Target, a DUF1573 domain-containing protein from Chitinophagaceae: MKAILLLSAAAVTLAACNANDSSAGAQSDSAHRARAEQVMQDTANFTTIEWLDSTNQDLGKVMMGAKVEVVWRFRNSGNKPLVIERAQPGCGCTVAEKPEAPIAPGGEGRIRATFDSEGRAGSNHKNVLVMANTKPRQDHDLQFSIEVGNQ

Starting design, a 70-residue minibinder: SEELRQILRRIRNRFEDIEENIRELRQVIRRALESGPSPDELREIRRRIRNLFEQIEFLLEFIRRVIARA

Co-folded model of the target and the binder:
Amino acid sequence: MKAILLLSAAAVTLAACNANDSSAGAQSDSAHRARAEQVMQDTANFTTIEWLDSTNQDLGKVMMGAKVEVVWRFRNSGNKPLVIERAQPGCGCTVAEKPEAPIAPGGEGRIRATFDSEGRAGSNHKNVLVMANTKPRQDHDLQFSIEVGNQ
Amino acid sequence: SEELRQILRRIRNRFEDIEENIRELRQVIRRALESGPSPDELREIRRRIRNLFEQIEFLLEFIRRVIARA
């Protein structure tokens, strides 16, 4: 008795959902709206990021062979968890580190990069590219410059 | 549009970074072949190759997301 009633209620619910005769045009419009809603739902999970350090840092002069660290602190200034999805150095001379766990709203984190100055005498302009669930843009270009002395 | 132009510039800049890293990798490999590669040089070559693949993945993901929003 209970199983039969539950099955009947489900069948009626499905039949009612499928019996949308105003929806031949609405099914076509529904497909377009479902696509648009999917795109908007993706941005609904986005937050904002506030960089607490300059995104273009001048590290001054170092002697060749030094390994130089630069840090970009940030805060999740929005109301969704902040995910640093990628932190990609623009040069093989640079290694980048990022938080692996999501950053809660109001929480802080940092991107750290280490630059190897060996073989790079003179002016160096390097970066770390960050991809995150942020608006209005998902990509962030964290830059640094350094003058490497030669012998 | 201005939005499209900015997107194309960002793609171009990522390609330029990749091209420079390929040139540098070629130089590192050439020097290692001339001198016989040490274990440290082989680790550096592997790291640079991994970094290059990761750069390409970043660019592809950026392009995929731009297409999804268009």
């Amino acid at each position: 008795m209970k199983a039969i009633l539950l099955l009947s209620a489900a069948a009626v619910t499905l039949a009612a959902c499928n019996a949308n005769d105003s929806s031949a045009g609405a099914q076509s419009d529904s497909a377009h709206r479902a696509r648009a809603e999917q795109v908007m739902q993706d941005t609904a999970n986005f937050t904002t990021i506030e960089w607490l350090d300059s995104t273009n840092q001048d590290l001054g002069k170092v002697m060749m062979g030094a390994k130089v660290e630069v840090v970009w602190r940030f805060r999740n200034s929005g109301n969704k968890p902040l995910v640093i999805e990628r932190a990609q150095p623009g040069c093989g001379c640079t290694v980048a580190e990022k938080p692996e766990a999501p950053i809660a709203p109001g929480g802080e984190g940092r991107i750290r990069a280490t630059f190897d100055s060996e073989g790079r005498a003179g002016s160096n302009h390097k970066n770390v590219l960050v991809m995150a669930n942020t608006k209005p843009r998902q990509d962030h270009d964290l830059q640094f410059s350094i003058e490497v002395g030669n012998q | 549009s201005e939005e499209l132009r900015q997107i194309l510039r960002r793609i171009r800049n990522r390609f330029e970074d990749i091209e420079e890293n390929i040139r540098e990798l070629r130089q590192v490999i050439r020097r290692a072949l001339e001198s016989g590669p040490s274990p440290d040089e082989l680790r550096e070559i592997r790291r640079r190759i991994r970094n290059l693949f990761e750069q390409i993945e970043f660019l592809l993901e950026f392009i995929r997301r731009v297409i999804a929003r268009a």

The site comprised several target strands and their neighbouring loops. From binder helix 2, F58 lay across target R86, Q88, L129, V130 and M131, while binder N21, R47 and Q55 hydrogen-bonded to the target backbone between P89 and G92. Salt bridges reached target E85, R86, R120 and D139. All structures and binding effects here were computed rather than measured, and may be mistaken.

Each mutant carried one swap in the current lead, the best binder up to that point.

With F62→Q in place, the binder was predicted to bind worse. F62 had rested against target D139, and the mutant could not be placed reliably. The loss suggested that the aromatic ring supplied packing that glutamine could not.

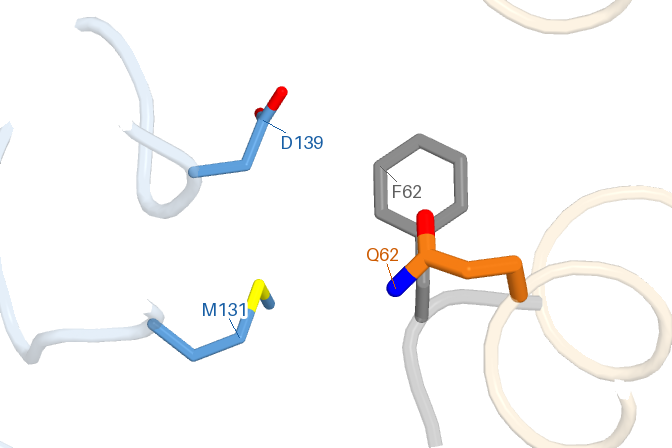
F62→Q beside target M131 and D139, with the old side chain gray, the new one orange and target residues blue. Only one of the repeated predictions is pictured each time, with dashes for its possible hydrogen bonds; the text goes by what most predictions agree on, which may be fewer bonds.

N21→F in helix 1 disfavored modelled binding. The asparagine had touched target C91 and hydrogen-bonded to the backbone of G90 and G92. Phenylalanine's side chain cannot make those bonds, which may explain why no dependable arrangement emerged.

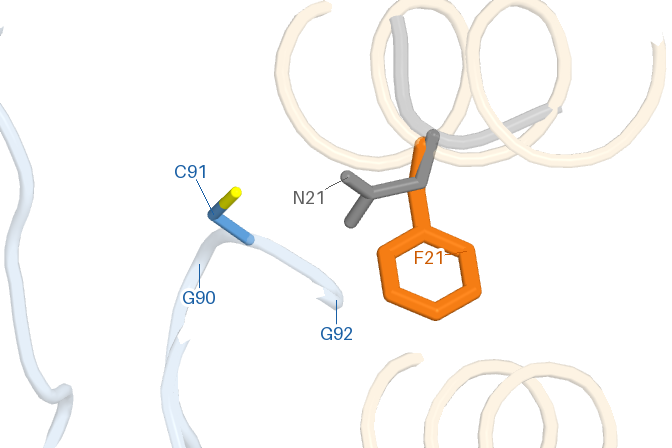
N21→F laid onto the earlier pose, near target G90, C91 and G92.

Introducing R10→S into helix 1 decreased predicted affinity. Arginine had formed a salt bridge with target D139, despite lying near the positive R137. The mutant's position was uncertain, but losing the bridge probably outweighed any relief from repulsion.

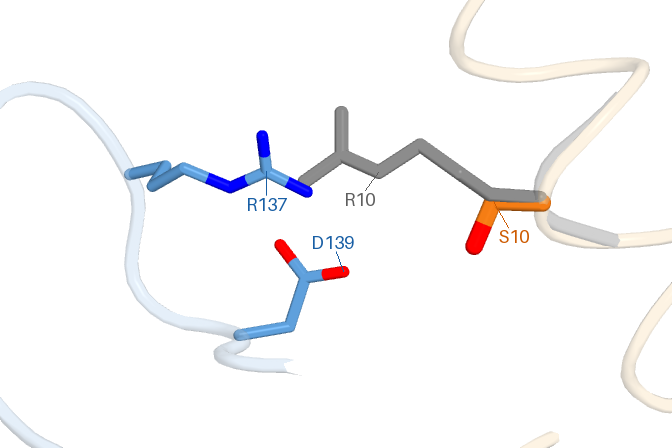
R10→S laid onto the earlier pose, near target R137 and D139.

The R65→K mutant was expected to bind less strongly than the current lead. From helix 2, R65 had paired with target E85, contacted M131 and hydrogen-bonded to Q138. Lysine kept the charge but yielded no convincing complex, suggesting that arginine's reach and broad tip mattered too.

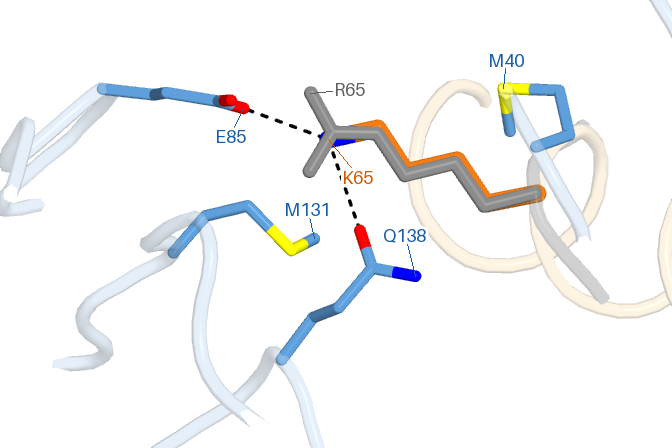
R65→K with target M40, E85, M131 and Q138.

With Q55→K in helix 2, predicted binding was far worse. Glutamine had lain against target Q88 and hydrogen-bonded to the backbone of P89 and G90. The mutant had no reliable placement, perhaps because lysine's charged tip substitutes poorly for a neutral amide.

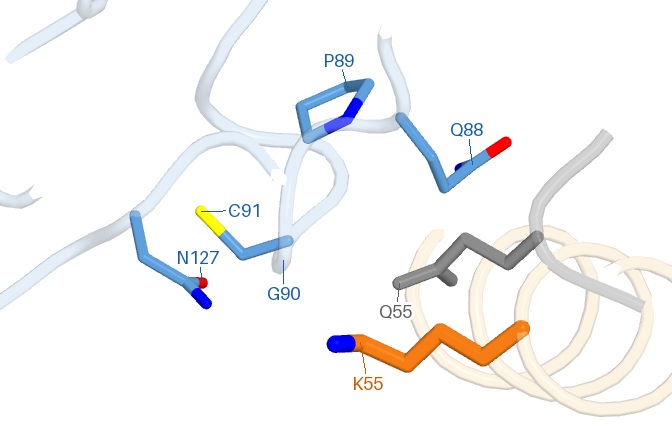
Q55→K with target Q88 through C91 and N127.

E54→S in helix 2 had a roughly neutral influence on computed binding and was not kept. Both side chains only grazed target Q88, so there was apparently little to lose, although a backbone hydrogen bond between binder N51 and Q88 disappeared.

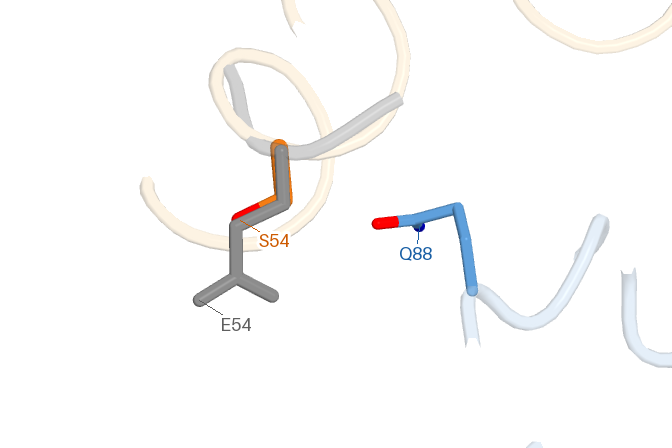
E54→S beside target Q88.

Introducing N51→S into helix 2 increased predicted affinity, and this mutant became the current lead. Serine made the same kinds of hydrogen bond to target Q88 as asparagine had, so the contacts did not explain the gain.

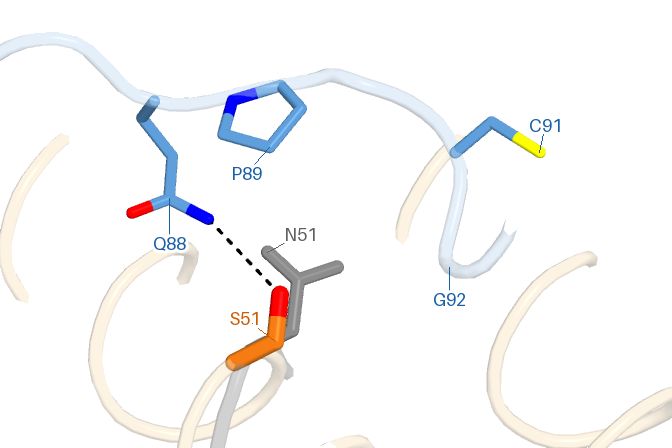
N51→S with target Q88, P89, C91 and G92.

The R65→W mutant was predicted to bind far less strongly than the current lead. Tryptophan merely brushed target Q138, giving up arginine's hydrogen bond there, its E85 salt bridge and its M131 packing. Binder E61 gained a bridge to target R86 but also approached the like-charged E85.

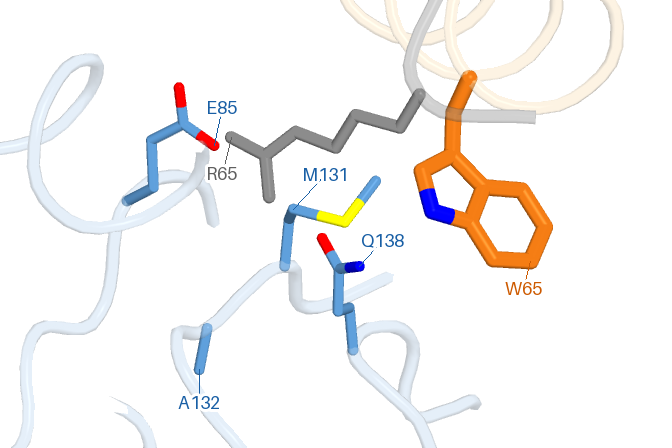
R65→W with target E85, M131, A132 and Q138.

With R65→F in place, the binder was expected to bind worse. The ring settled against target M40, M131 and Q138, but could neither pair with E85 nor hydrogen-bond to Q138. Its packing may explain why it cost less than tryptophan.

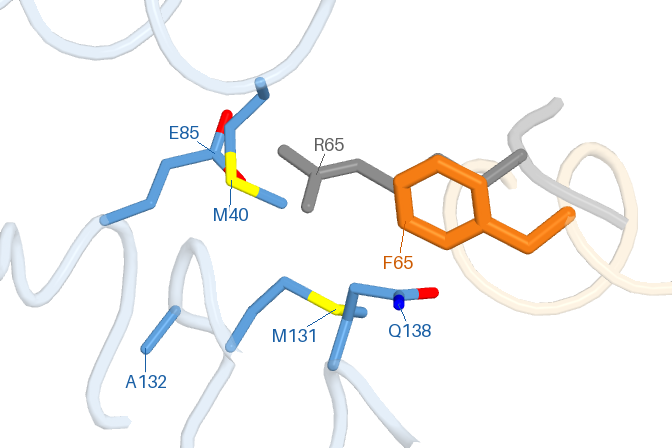
R65→F with target M40, E85, M131, A132 and Q138.

R14→F in helix 1 favored modelled binding and joined N51→S in the current lead. Both residues leaned on target L129. Arginine had made no salt bridge to the target here, so an uncharged ring was plausibly a better partner for the hydrophobic leucine.

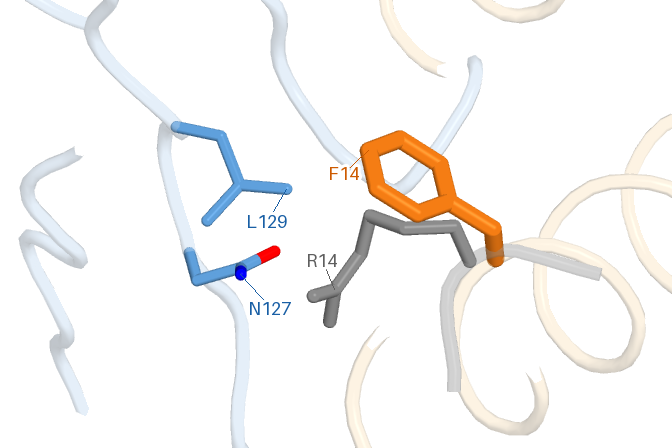
R14→F beside target N127 and L129.

Introducing R10→I sharply decreased predicted affinity. In the current lead, R10 both bridged to target D139 and lay against L129, whereas isoleucine scarcely reached either. The binder shifted, and its E57 lost the salt bridge to target R86. A short hydrophobic side chain seemed unable to do arginine's job.

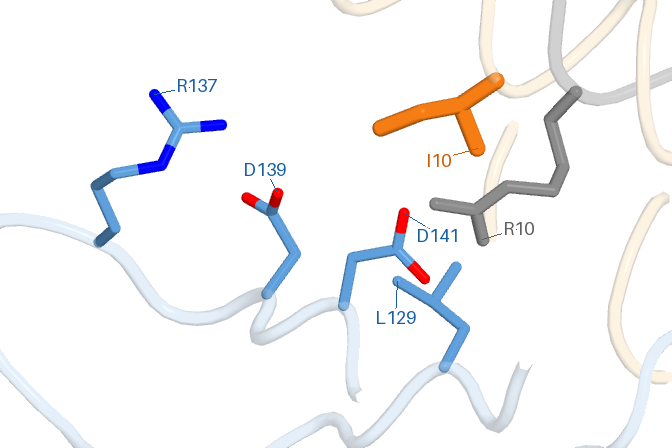
R10→I with target L129, R137, D139 and D141.

The R10→H mutant was computed to bind far less strongly than the current lead. Histidine retained contact with target L129 but lost the D139 bridge, and binder F58 lost touch with target V130. Together with serine and isoleucine, this pointed to a need for length and positive charge.

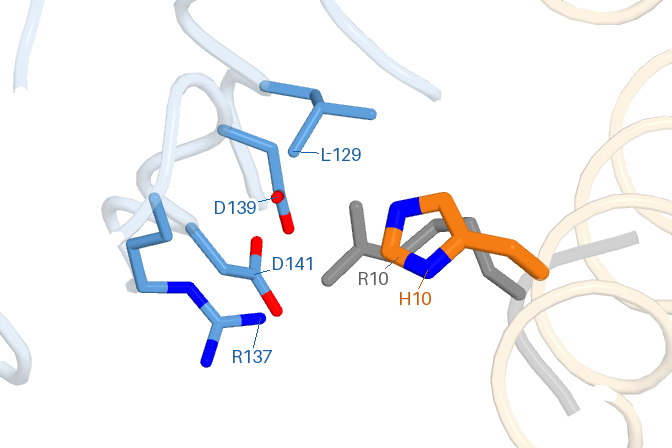
R10→H with target L129, R137, D139 and D141.

With E54→I in place, modelled binding was far worse. Where glutamate had only skimmed target Q88, isoleucine pressed against R86 and Q88, and the binder moved. New salt bridges formed, but binder R10 lost its bridge to target D139, and binder N21 lost its hold on target C91 and G92. A position that tolerated serine apparently could not take a branched hydrophobic group without disturbing distant contacts.

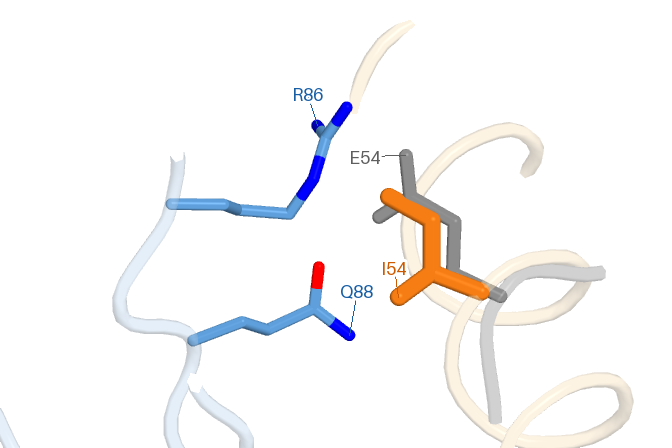
E54→I near target R86 and Q88, with the old binder laid onto the new pose.

N21→V strongly disfavored predicted binding. No trustworthy complex emerged once asparagine's bonds to the backbone of target G90 and G92 were unavailable. Small and large nonpolar replacements had now both fared poorly, implicating the missing amide more than size.

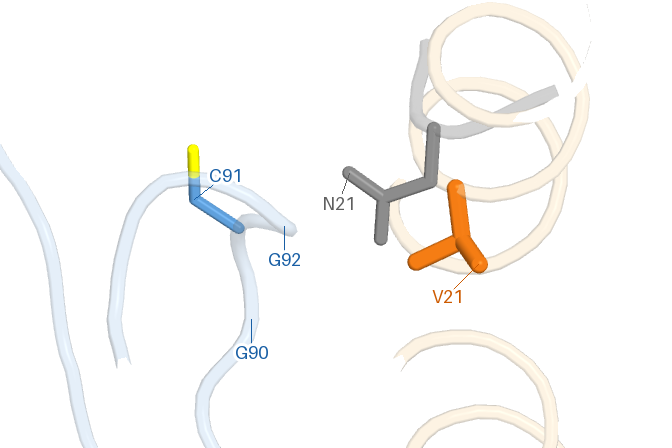
N21→V laid onto the earlier pose, near target G90, C91 and G92.

Introducing R47→Y into helix 2 greatly decreased expected affinity. Arginine had hydrogen-bonded to the backbone of target G92 while resting on V95. The mutant's placement was unresolved, possibly because a rigid ring could not serve both roles.

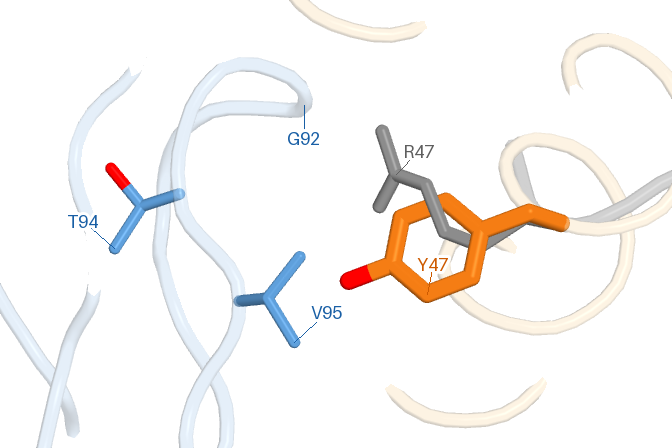
R47→Y laid onto the earlier pose, near target G92, T94 and V95.

The Q6→R mutant was predicted to bind more strongly than the current lead, and replaced it. From helix 1, glutamine had hardly reached target R137, whereas arginine lay against it and formed a salt bridge with D139. Binder E3 also paired with R137, and the like-charge encounter with R137 passed from binder R10 to R6. The added bridges probably accounted for the gain.

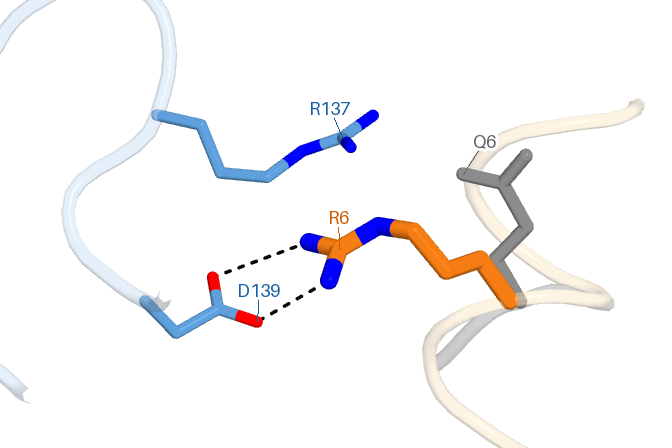
Q6→R near target R137 and D139, with the old binder laid onto the new pose.

With R65→W placed in this updated lead, predicted binding was far worse. Tryptophan now touched and hydrogen-bonded to target Q138, but arginine's E85 bridge and M131 packing were lost and the binder shifted. Holding Q138 alone appeared insufficient.

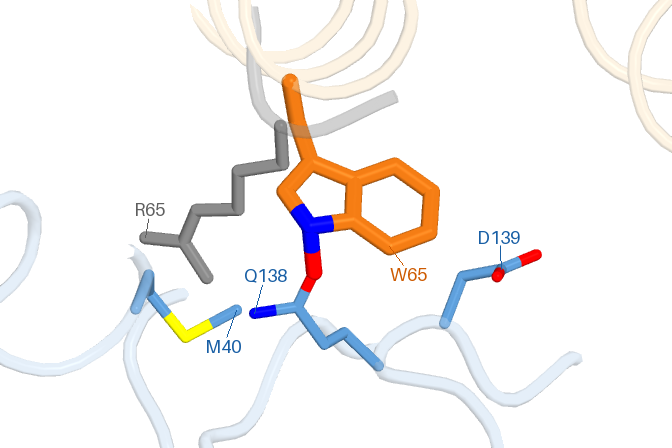
R65→W near target M40, Q138 and D139, with the old binder laid onto the new pose.

F62→Y in helix 2 heavily disfavored computed binding. Phenylalanine had contacted target M131 and D139, while tyrosine kept only M131. The binder moved, and its R65 came off target M131. As with glutamine, a polar group seemed poorly suited to this spot.

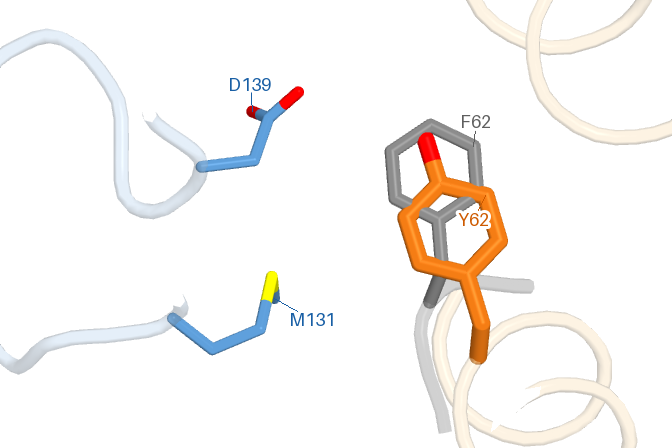
F62→Y beside target M131 and D139.

Introducing Q55→I greatly decreased predicted affinity. Isoleucine sat against target Q88 and G90 but lacked glutamine's hydrogen bond to the G90 backbone. The binder shifted, separating its N21 from target C91 and its R47 from target V95. Taken with the lysine result, this suggested a specific role for the amide.

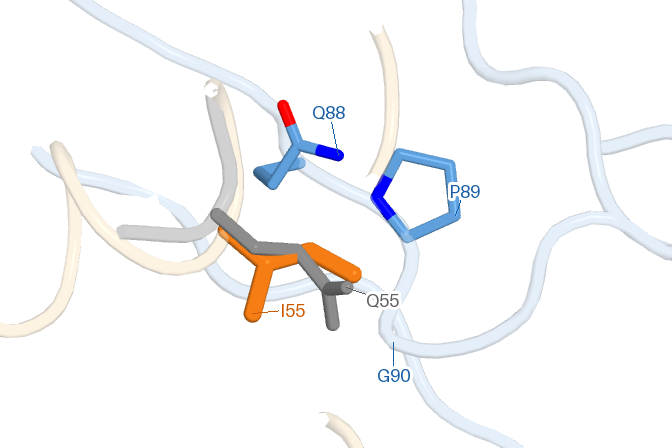
Q55→I with target Q88, P89 and G90.

The best design combined Q6→R + R14→F + N51→S. It was predicted to bind far better than the starting design, and its interface was modelled with confidence.

Final sequence: SEELRRILRRIRNFFEDIEENIRELRQVIRRALESGPSPDELREIRRRIRSLFEQIEFLLEFIRRVIARA

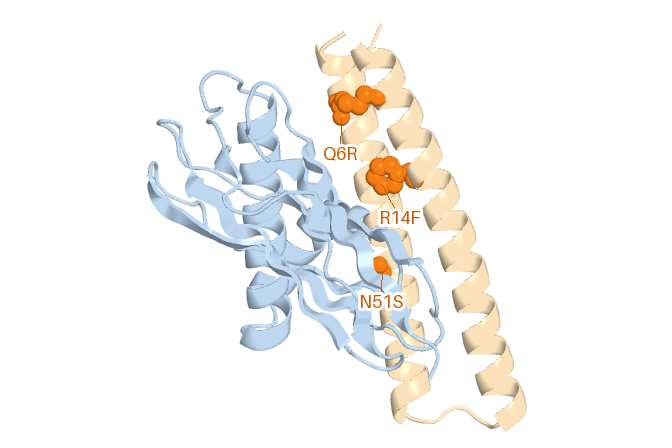
The whole final complex, with the target pale blue, the binder pale orange and the side chains that differ from the start as orange spheres.

The predictions favored a binder that met the exposed backbone of the target's G90–G92 loop with hydrogen bonds, supplied by the amides of N21 and Q55 and by R47. Against the target strands around L129 and M131, they favored phenylalanine at binder positions 14 and 62. Binder F58 packed broadly there too, although it was never swapped. Arginine was preferred at binder positions 6 and 10, facing target D139, and at 65, facing target E85. Beside target Q88, serine was favored at binder position 51 and tolerated at 54.

The predictions argued against nonpolar replacements for the loop-binding amides, lysine at 55, tyrosine at 47, polar groups at 62 and isoleucine at 54. They also disfavored every replacement tried for the salt-bridging R10 and R65, even lysine at 65. Trading an arginine for a ring helped predicted binding only at position 14, where its contact with the target had been packing on a leucine.